# Designing a minibinder for 16S rRNA aminocarboxypropyltransferase

The target is 16S rRNA aminocarboxypropyltransferase from Candidatus Lokiarchaeota.

Target sequence: MAEPGQDPPAEHEATHRVPFPVQLHVLHLDQDDPKKCTSRKLNRFGLVRIHPSLRTVPVHSIKLDPFADAILGPGDRNAMLRSGLTVIDCSWNETTEGMFKRMRLKNGRRLGVDFLAANPINYAIPGKLSSVEALAASLIITGFLGEAEFLLSKFAWGHTFLELNAARIAEIKASFIDKGM

Starting binder: MKVDVFWSENVDLYVAEADIDGARVLLFLTRSGEVPAPAVISQNGRKISKEEIRRFVEEVRRIAREQLQ

Predicted starting complex, target first:
């Protein structure tokens, strides 16, 4: 048993945080219960910046937009390093879907891979990702697996996301060797 | 209510926003600066009444007429 004055090894290493190389942003338009919002939890950990308004969203960030023509891929890695990544946290219904289908978010990308959700609300539903899962999927696709794992670690169900999508993640990782990442 | 209308480079549209008793509302105007109905998104889980939406939309139209058209 460790003595009372000794730090736990894993927590001791975690107190010296590694700065995230990609600035993470959430455009928060969600009407859901704030207690269940993954983006607010990440913000409390200092891992994302929440934007209630498009006014403050970084214009040149890569925007994860489910209706974008362009597909997020390894080639977006440098743009994400330079300008960040923004996901949209909103309740997807006919009204919000119609609005986002008609508008074109600058530097918009959609996921080309249907990740299975692990969050308790949409468990195992393809494409029904929480904000943390959308961020993690984007990071995985662009070669930031360690950062994705760190974000997910803040949630009790976060490791399940990696397990449910293990085959998808393995294929993405293999593609980095082919693309020189 | 204080309604803010601005051009957003993120969407290449005018956006209208306001705070109504702790609820934040927004809508996207058309490319010509007109207000499409029904385009209001409310935030923070509070229901916005039909009257509050009507007043917001009326104020957005007034501002758009004065500043954009």
């Amino acid at each position: 048993m460790a003595e009372p004055g000794q730090d736990p090894p894993a927590e001791h290493e975690a107190t010296h945080r590694v700065p995230f190389p990609v600035q993470l942003h959430v455009l928060h338009l969600d009407q859901d219960d704030p207690k269940k919002c993954t983006s607010r939890k990440l913000n409390r950990f200092g891992l994302v910046r929440i934007h209630p308004s498009l006014r403050t969203v970084p214009v040149h960030s890569i925007k994860l937009d489910p209706f974008a023509d362009a597909i997020l891929g390894p080639g977006d890695r440098n743009a994400m390093l330079r300008s960040g990544l923004t996901v949209i946290d909103c309740s997807w219904n006919e009204t919000t879907e119609g609005m986002f289908k008609r508008m074109r978010l600058k530097n918009g990308r959609r996921l080309g891979v249907d990740f299975l959700a692990a969050n308790p609300i949409n468990y195992a539903i393809p494409g029904k990702l929480s904000s943390v899962e959308a961020l993690a999927a984007s990071l995985i696709i662009t070669g930031f697996l360690g950062e994705a794992e760190f974000l997910l670690s803040k949630f009790a169900w976060g490791h399940t996301f990696l397990e449910l999508n293990a085959a998808r993640i393995a294929e993405i990782k293999a593609s980095f060797i082919d693309k020189g990442m | 209510m204080k309604v803010d209308v601005f051009w957003s480079e993120n969407v290449d549209l005018y956006v209208a926003e306001a705070d109504i008793d702790g609820a934040r509302v927004l809508l996207f105007l058309t490319r010509s600066g007109e207000v499409p109905a029904p385009a209001v998104i409310s935030q923070n889980g509070r229901k916005i009444s039909k009257e509050e939406i009507r007043r917001f939309v009326e104020e957005v139209r007034r501002i758009a007429r004065e500043q954009l058209q």

All structures and outcomes here come from comparing computed models of the interface, and none is measured.

## The hydrophobic face and its rim

Round 1. Binder Phe6, on the first strand, packs against target Leu54 and Arg55, while Leu13, on the second, grazes target Met103. Is changing phenylalanine 6 to isoleucine and leucine 13 to phenylalanine bad news for binding?

Result: Yes, the prediction is far worse. The model finds no reliable placement for the binder. Losing the flat ring at 6 or adding bulk at 13 could be responsible.

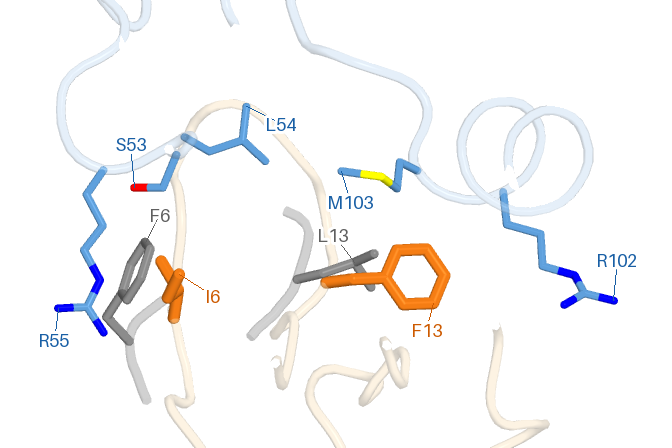
Phenylalanine 6 to isoleucine and leucine 13 to phenylalanine near target Leu54, Arg55 and Met103, with old side chains gray, new ones orange and target residues blue. The close-ups each come from a single predicted structure, whose polar contacts are dashed; the text follows the consensus of the predictions, so the two can differ.

Round 2. On the binder's third strand, Leu26 rests against target Leu29; on the fourth, Pro38 has no consistent contact. Would a variant changing leucine 26 to methionine and proline 38 to phenylalanine be preferred?

Result: Yes, it is predicted to bind better and becomes the current lead. Met26 reaches both target Leu29 and Met99, while Phe38 only brushes target Thr95 and Met99. Binder Ala37 and Ala39 gain packing against target Met99 and Thr95, respectively. Methionine's reach may help, as may removing a proline that constrains the strand.

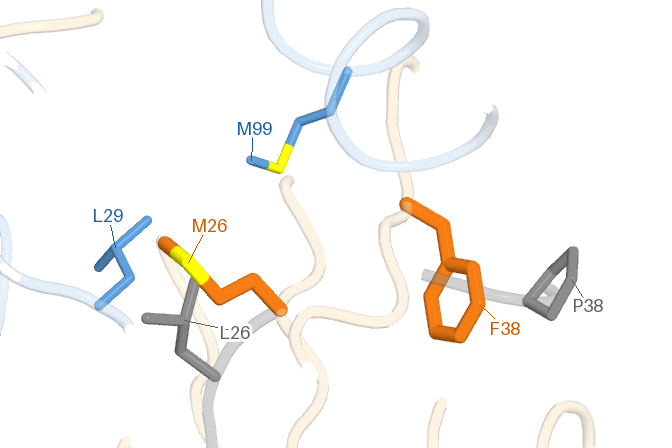
Leucine 26 to methionine and proline 38 to phenylalanine, with target Leu29 and Met99.

Round 3. Binder loop residue Glu9 touches target Val59, and third-strand Phe28 sits against target Leu54, Met99 and Met103. Does changing glutamate 9 to isoleucine and phenylalanine 28 to tryptophan damage binding?

Result: It does; predicted binding suffers greatly, and no dependable complex emerges. Tryptophan may be too large for this hydrophobic patch, though the loop substitution could also contribute.

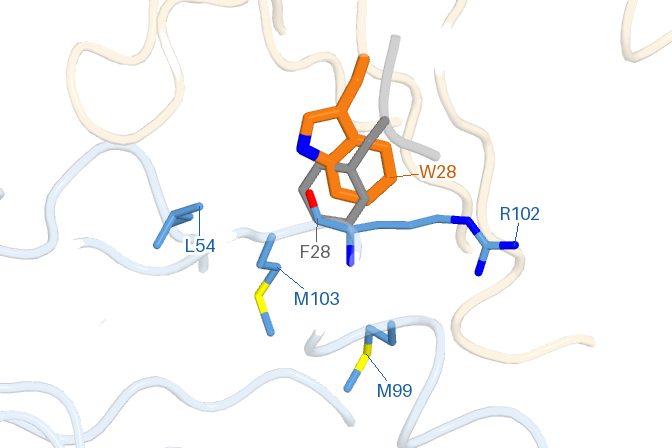
Phenylalanine 28 to tryptophan among target Leu54, Met99, Arg102 and Met103.

Round 4. Binder loop residue Asn10 packs against target Leu54 and Val57 and hydrogen-bonds to Lys63 and the backbones of Val57 and Lys106. Binder Val40, on the fourth strand, forms backbone hydrogen bonds with target Asn93 and Thr95. Would changing asparagine 10 to tryptophan and valine 40 to phenylalanine strengthen the grip?

Result: No, the modelled grip weakens sharply. Phe40 keeps its backbone bonds. Trp10 spreads over target Leu54, Val57, Val59, Lys63 and Leu105 but loses asparagine's hydrogen bonds, suggesting that extra packing cannot replace them.

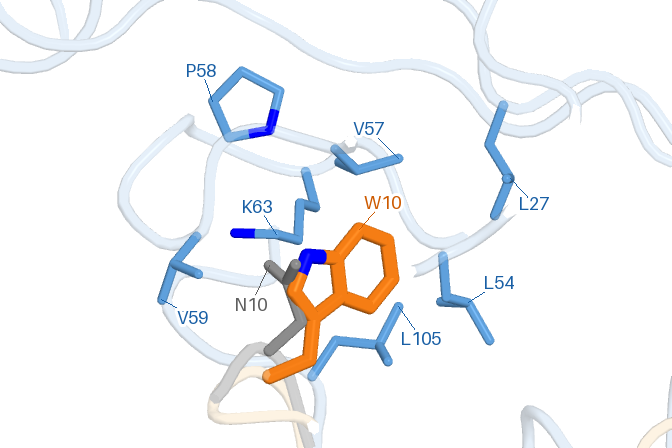
Asparagine 10 to tryptophan near target Leu54, Val57, Val59, Lys63 and Leu105.

Round 5. Binder Phe6 lies against target Leu54 and Arg55, and nearby Ser8 skims Leu54. Binder loop residue Val11 contacts target Met103 and Leu105, and Ala37 contacts target Met99. Is binding worse after changing phenylalanine 6 to alanine, serine 8 to isoleucine, valine 11 to tyrosine and alanine 37 to methionine?

Result: Yes, far worse in the prediction, with no trustworthy binding arrangement. Removing the ring while enlarging three residues close to the target probably spoils the fit, but no single substitution can be blamed.

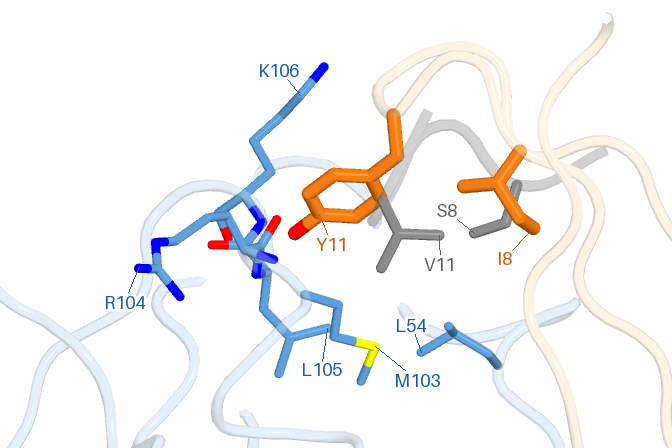
Valine 11 to tyrosine and serine 8 to isoleucine, laid onto the earlier design's pose beside target Leu54, Met103 and Leu105.

## The third strand and its neighbors

Round 6. Binder Arg24, on the third strand, packs against target Leu29 and hydrogen-bonds to the backbones of Leu29 and Pro52. Binder Phe28 covers target Leu54, Met99 and Met103. What is predicted for binding on changing arginine 24 to phenylalanine and phenylalanine 28 to arginine?

Result: Decline. Phe24 still touches target Leu29 but cannot make arginine's hydrogen bonds. Arg28 gives up the hydrophobic contacts and lies against target Arg102, where the two positive charges probably repel.

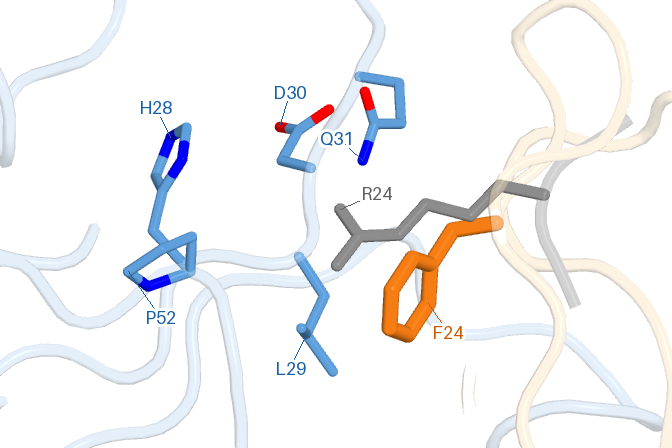
Arginine 24 to phenylalanine near target Leu29, Asp30 and Pro52.

Round 7. Binder Arg24 bonds to the target backbone at Leu29 and Pro52, and fourth-strand Pro36 makes a backbone hydrogen bond with target Arg102. Is changing arginine 24 to glutamine and proline 36 to leucine bad news?

Result: No, it is good news for predicted binding, and this variant becomes the current lead. Gln24 hydrogen-bonds to target Asp32, Leu36 packs against target Arg102, and binder Ile41 gains contact with target Asp30. Leucine may suit the nonpolar stem of the arginine, although the two substitutions cannot be credited separately.

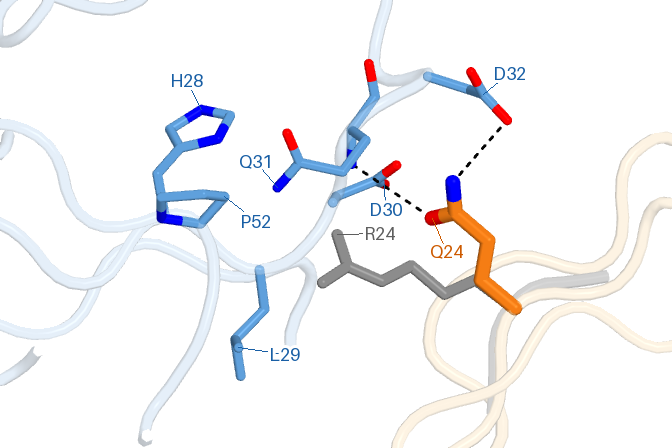
Arginine 24 to glutamine near target Leu29, Asp32 and Pro52.

Round 8. Binder Val15, on the second strand, just reaches target Leu54, and Gln24 bonds to target Asp32. Would changing valine 15 to isoleucine and glutamine 24 to arginine be preferred over the current lead?

Result: No, the current lead is predicted to bind better. Ile15 packs against target Leu54, and Arg24 recovers its bonds to the backbones of target Leu29 and Pro52. However, binder Met26 and Ala37 both lose target Met99. The larger residue at 15 may nudge the sheet off that patch.

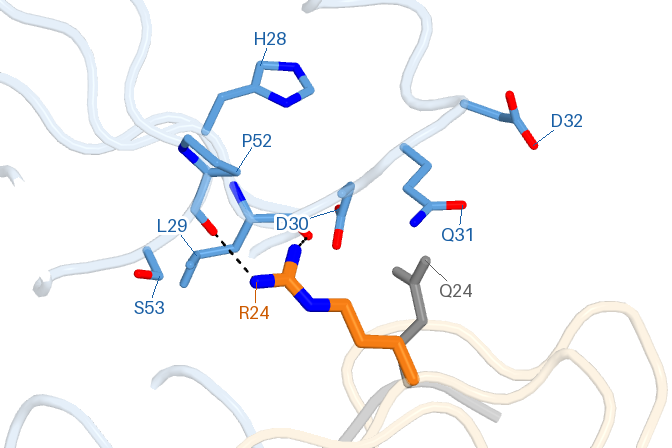
Glutamine 24 to arginine near target Leu29, Asp32, Pro52 and Ser53.

## The edges of the interface

Round 9. Binder Leu13 grazes target Met103, while Arg61, in the binder's helix, has no regular target contact. Does changing leucine 13 to alanine and arginine 61 to lysine damage binding?

Result: It doesn't; predicted binding is about the same, so the current lead stays. Neither new residue steadily touches the target, and binder Val11 loses target Leu105. These peripheral contacts appear to matter little.

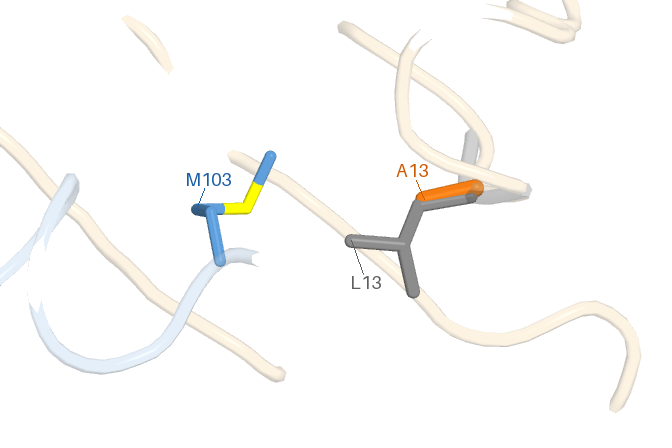
Leucine 13 to alanine beside target Met103.

Round 10. Binder Gln24 and loop residue Asn44 each hydrogen-bond to target Asp32. Would changing glutamine 24 to arginine and asparagine 44 to aspartate strengthen the grip?

Result: No, modelled binding stays roughly where it was, and neither substitution is kept. Both bonds to target Asp32 disappear, but Arg24 bonds to the backbone of target Pro52 and binder Ser42 to target Gln31, which Asp44 brushes. One set of polar contacts seems able to replace another here.

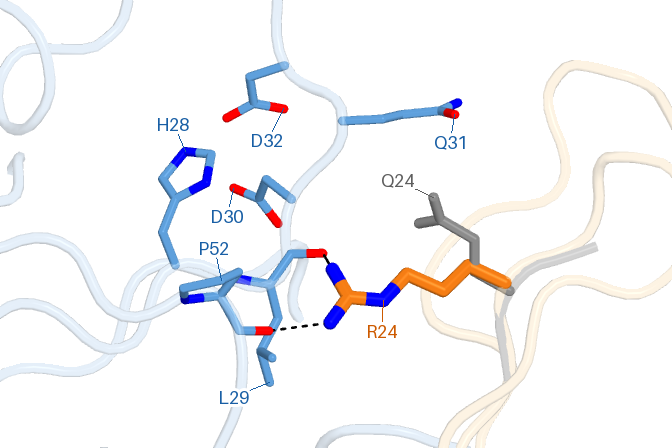
Glutamine 24 to arginine near target Gln31, Asp32 and Pro52.

Round 11. Binder Gln24 bonds to target Asp32, and Val40 makes backbone bonds with target Asn93 and Thr95. Is a variant changing glutamine 24 to asparagine and valine 40 to asparagine worse than the current lead?

Result: No, they are comparable in the prediction, and the current lead remains. Asn24 only skims target Gln31, and Asn40 only skims target Thr95. The lost hydrogen bonds appear dispensable, unless new packing between binder Gln43 and target Ser91 compensates.

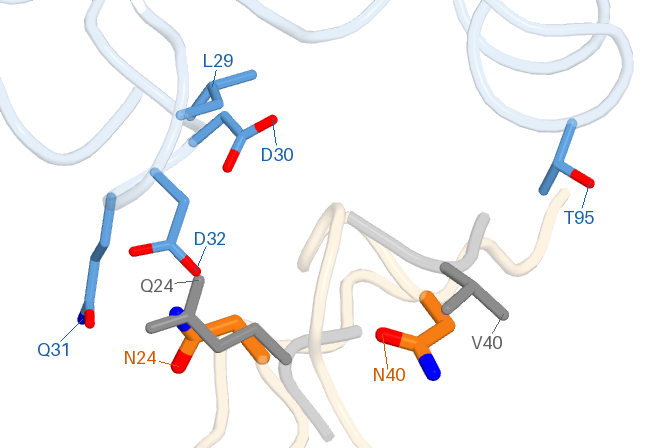
Glutamine 24 to asparagine and valine 40 to asparagine, with target Gln31, Asp32 and Thr95.

## Across the binder's sheet

Round 12. Binder Phe6 contacts target Leu54 and Arg55, while Val40 bonds through its backbone to target Asn93 and Thr95. What verdict describes predicted binding after changing phenylalanine 6 to leucine and valine 40 to isoleucine?

Result: Decline, and a steep one. Ile40 preserves the backbone bonds. Leu6 keeps target Arg55 but loses Leu54, and binder Glu17 loses its hydrogen bond and packing with target Ser53. The missing ring is the likelier cause, consistent with rounds 1 and 5, although it is never removed alone.

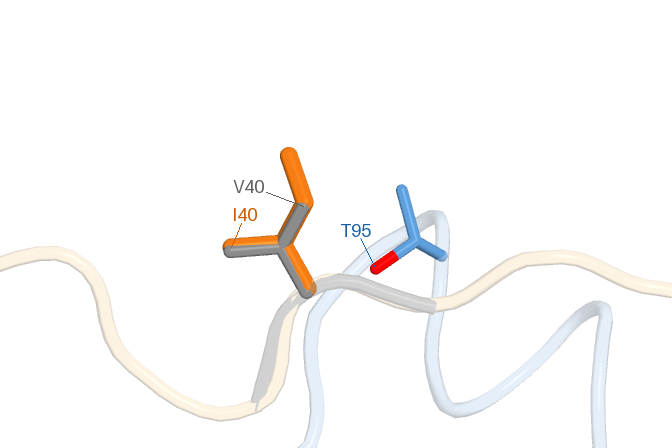
Valine 40 to isoleucine beside target Thr95.

Round 13. On the binder's first strand, Asp4 forms a salt bridge with target Arg55 and Ser8 grazes target Leu54. On the fourth, Leu36 and Ala37 rest against target Arg102 and Met99, respectively. Is it bad news to change aspartate 4 to tyrosine, serine 8 to aspartate, leucine 36 to serine and alanine 37 to methionine?

Result: Yes, very bad news for predicted binding: the model cannot place the binder with confidence. Plausible causes include the lost charge pair, a new charge beside target Leu54, reduced packing at 36 and crowding at 37.

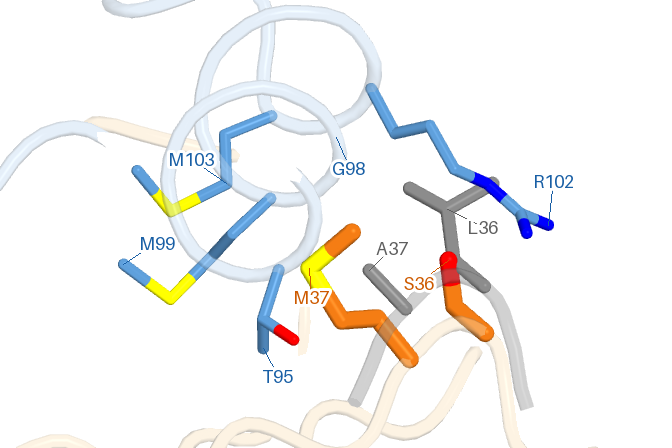
Alanine 37 to methionine and leucine 36 to serine near target Met99, Arg102 and Met103.

Round 14. Binder Asn10 hydrogen-bonds to target Val57, Lys63 and Lys106, and Gln24 to target Asp32. Binder Leu36 packs against target Arg102, and Phe38 brushes target Thr95. Would changing asparagine 10 to aspartate, glutamine 24 to arginine, leucine 36 to proline and phenylalanine 38 to proline be preferred?

Result: No, the current lead is predicted to bind far better, and the variant has no convincing docked position. The starting design already has Arg24 and both prolines, so suspicion falls on Asp10. Unlike asparagine, its side chain cannot donate a hydrogen bond to a backbone carbonyl.

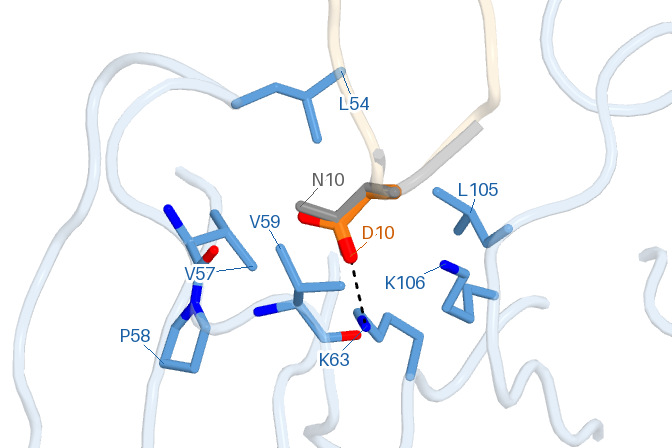
Asparagine 10 to aspartate near target Val57, Lys63 and Lys106.

Round 15. Binder Met26 spans target Leu29 and Met99, and Asn44 bonds to target Asp32. Does changing methionine 26 to leucine and asparagine 44 to aspartate damage binding?

Result: It doesn't; predicted binding holds about steady, and the current lead is retained. Leu26 contacts only target Met99, and Asp44 has no lasting contact. Either hydrophobic residue seems adequate at 26, hinting that replacing Pro38 mattered in round 2.

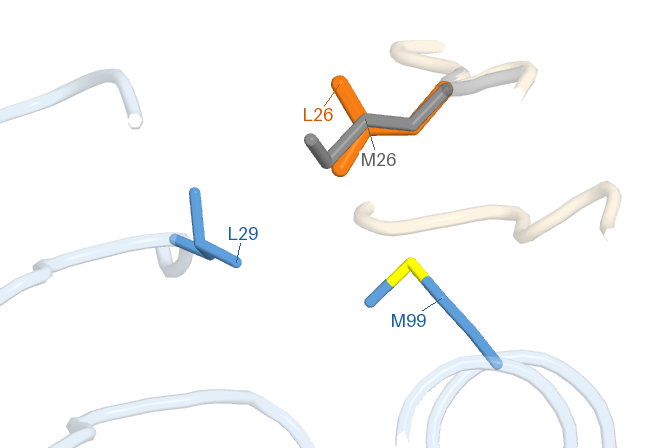
Methionine 26 to leucine beside target Leu29 and Met99.

Round 16. Binder Leu13 skims target Met103 and Gln24 bonds to target Asp32, while second-strand Ile20 and helical Ile53 make no steady target contact. Would changing leucine 13 to alanine, isoleucine 20 to leucine, glutamine 24 to arginine and isoleucine 53 to leucine strengthen the grip?

Result: Yes, predicted binding strengthens, and all four substitutions are kept. Arg24 bonds to the backbone of target Pro52, and binder Ala37 gains target Met103, which Ala13 still grazes. Binder Val11 loses target Leu105, and neither new leucine engages the target. Ala13 and Arg24 each appear in earlier neutral rounds, so the leucines may help by adjusting the binder's own packing, but the contacts do not explain the gain.

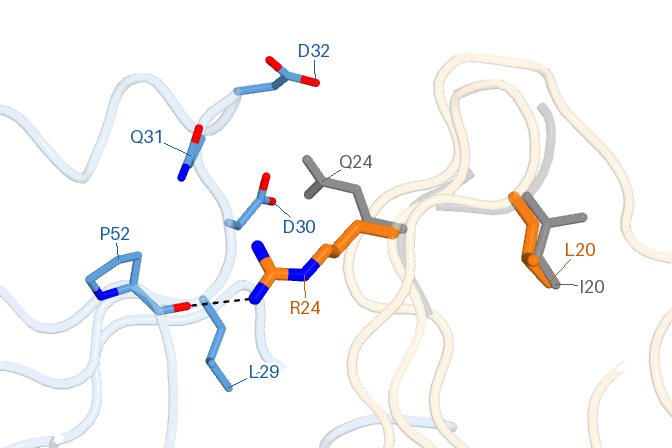
Glutamine 24 to arginine and isoleucine 20 to leucine, with target Leu29, Asp32 and Pro52.

## What this target wants

The best design comes from round 16. It carries Ala13, Leu20, Met26, Leu36, Phe38 and Leu53, with position 24 back to arginine. Its interface is modelled with confidence, and it is predicted to bind far better than the starting design.

Final binder: MKVDVFWSENVDAYVAEADLDGARVMLFLTRSGEVLAFAVISQNGRKISKEELRRFVEEVRRIAREQLQ

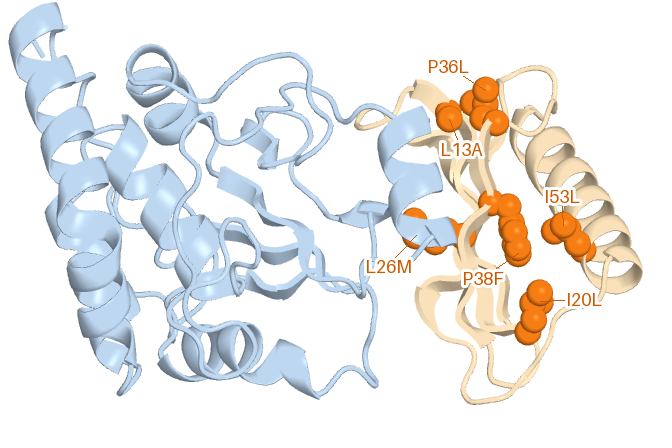
The whole final complex, with the target pale blue, the binder pale orange and side chains that differ from the start as orange spheres.

The predictions favor hydrophobic cover for target Leu54, Met99 and Met103: binder phenylalanines at 6 and 28, valine at 11, and methionine or leucine at 26. Along the fourth strand, they favor Leu36 and Phe38 over prolines, with a small Ala37 close against the target's methionines.

The favored polar contacts are binder Asn10 with target Lys63 and the nearby backbone, Asp4 with target Arg55, and Glu17 with target Ser53. Position 24 is more forgiving, accepting arginine, glutamine or asparagine.

Because substitutions are always tested in groups, the cautions are inferences. The predictions argue against removing the ring at 6, replacing Asn10, putting tryptophan or a positive charge at 28, and enlarging the residues at 11, 15 or 37.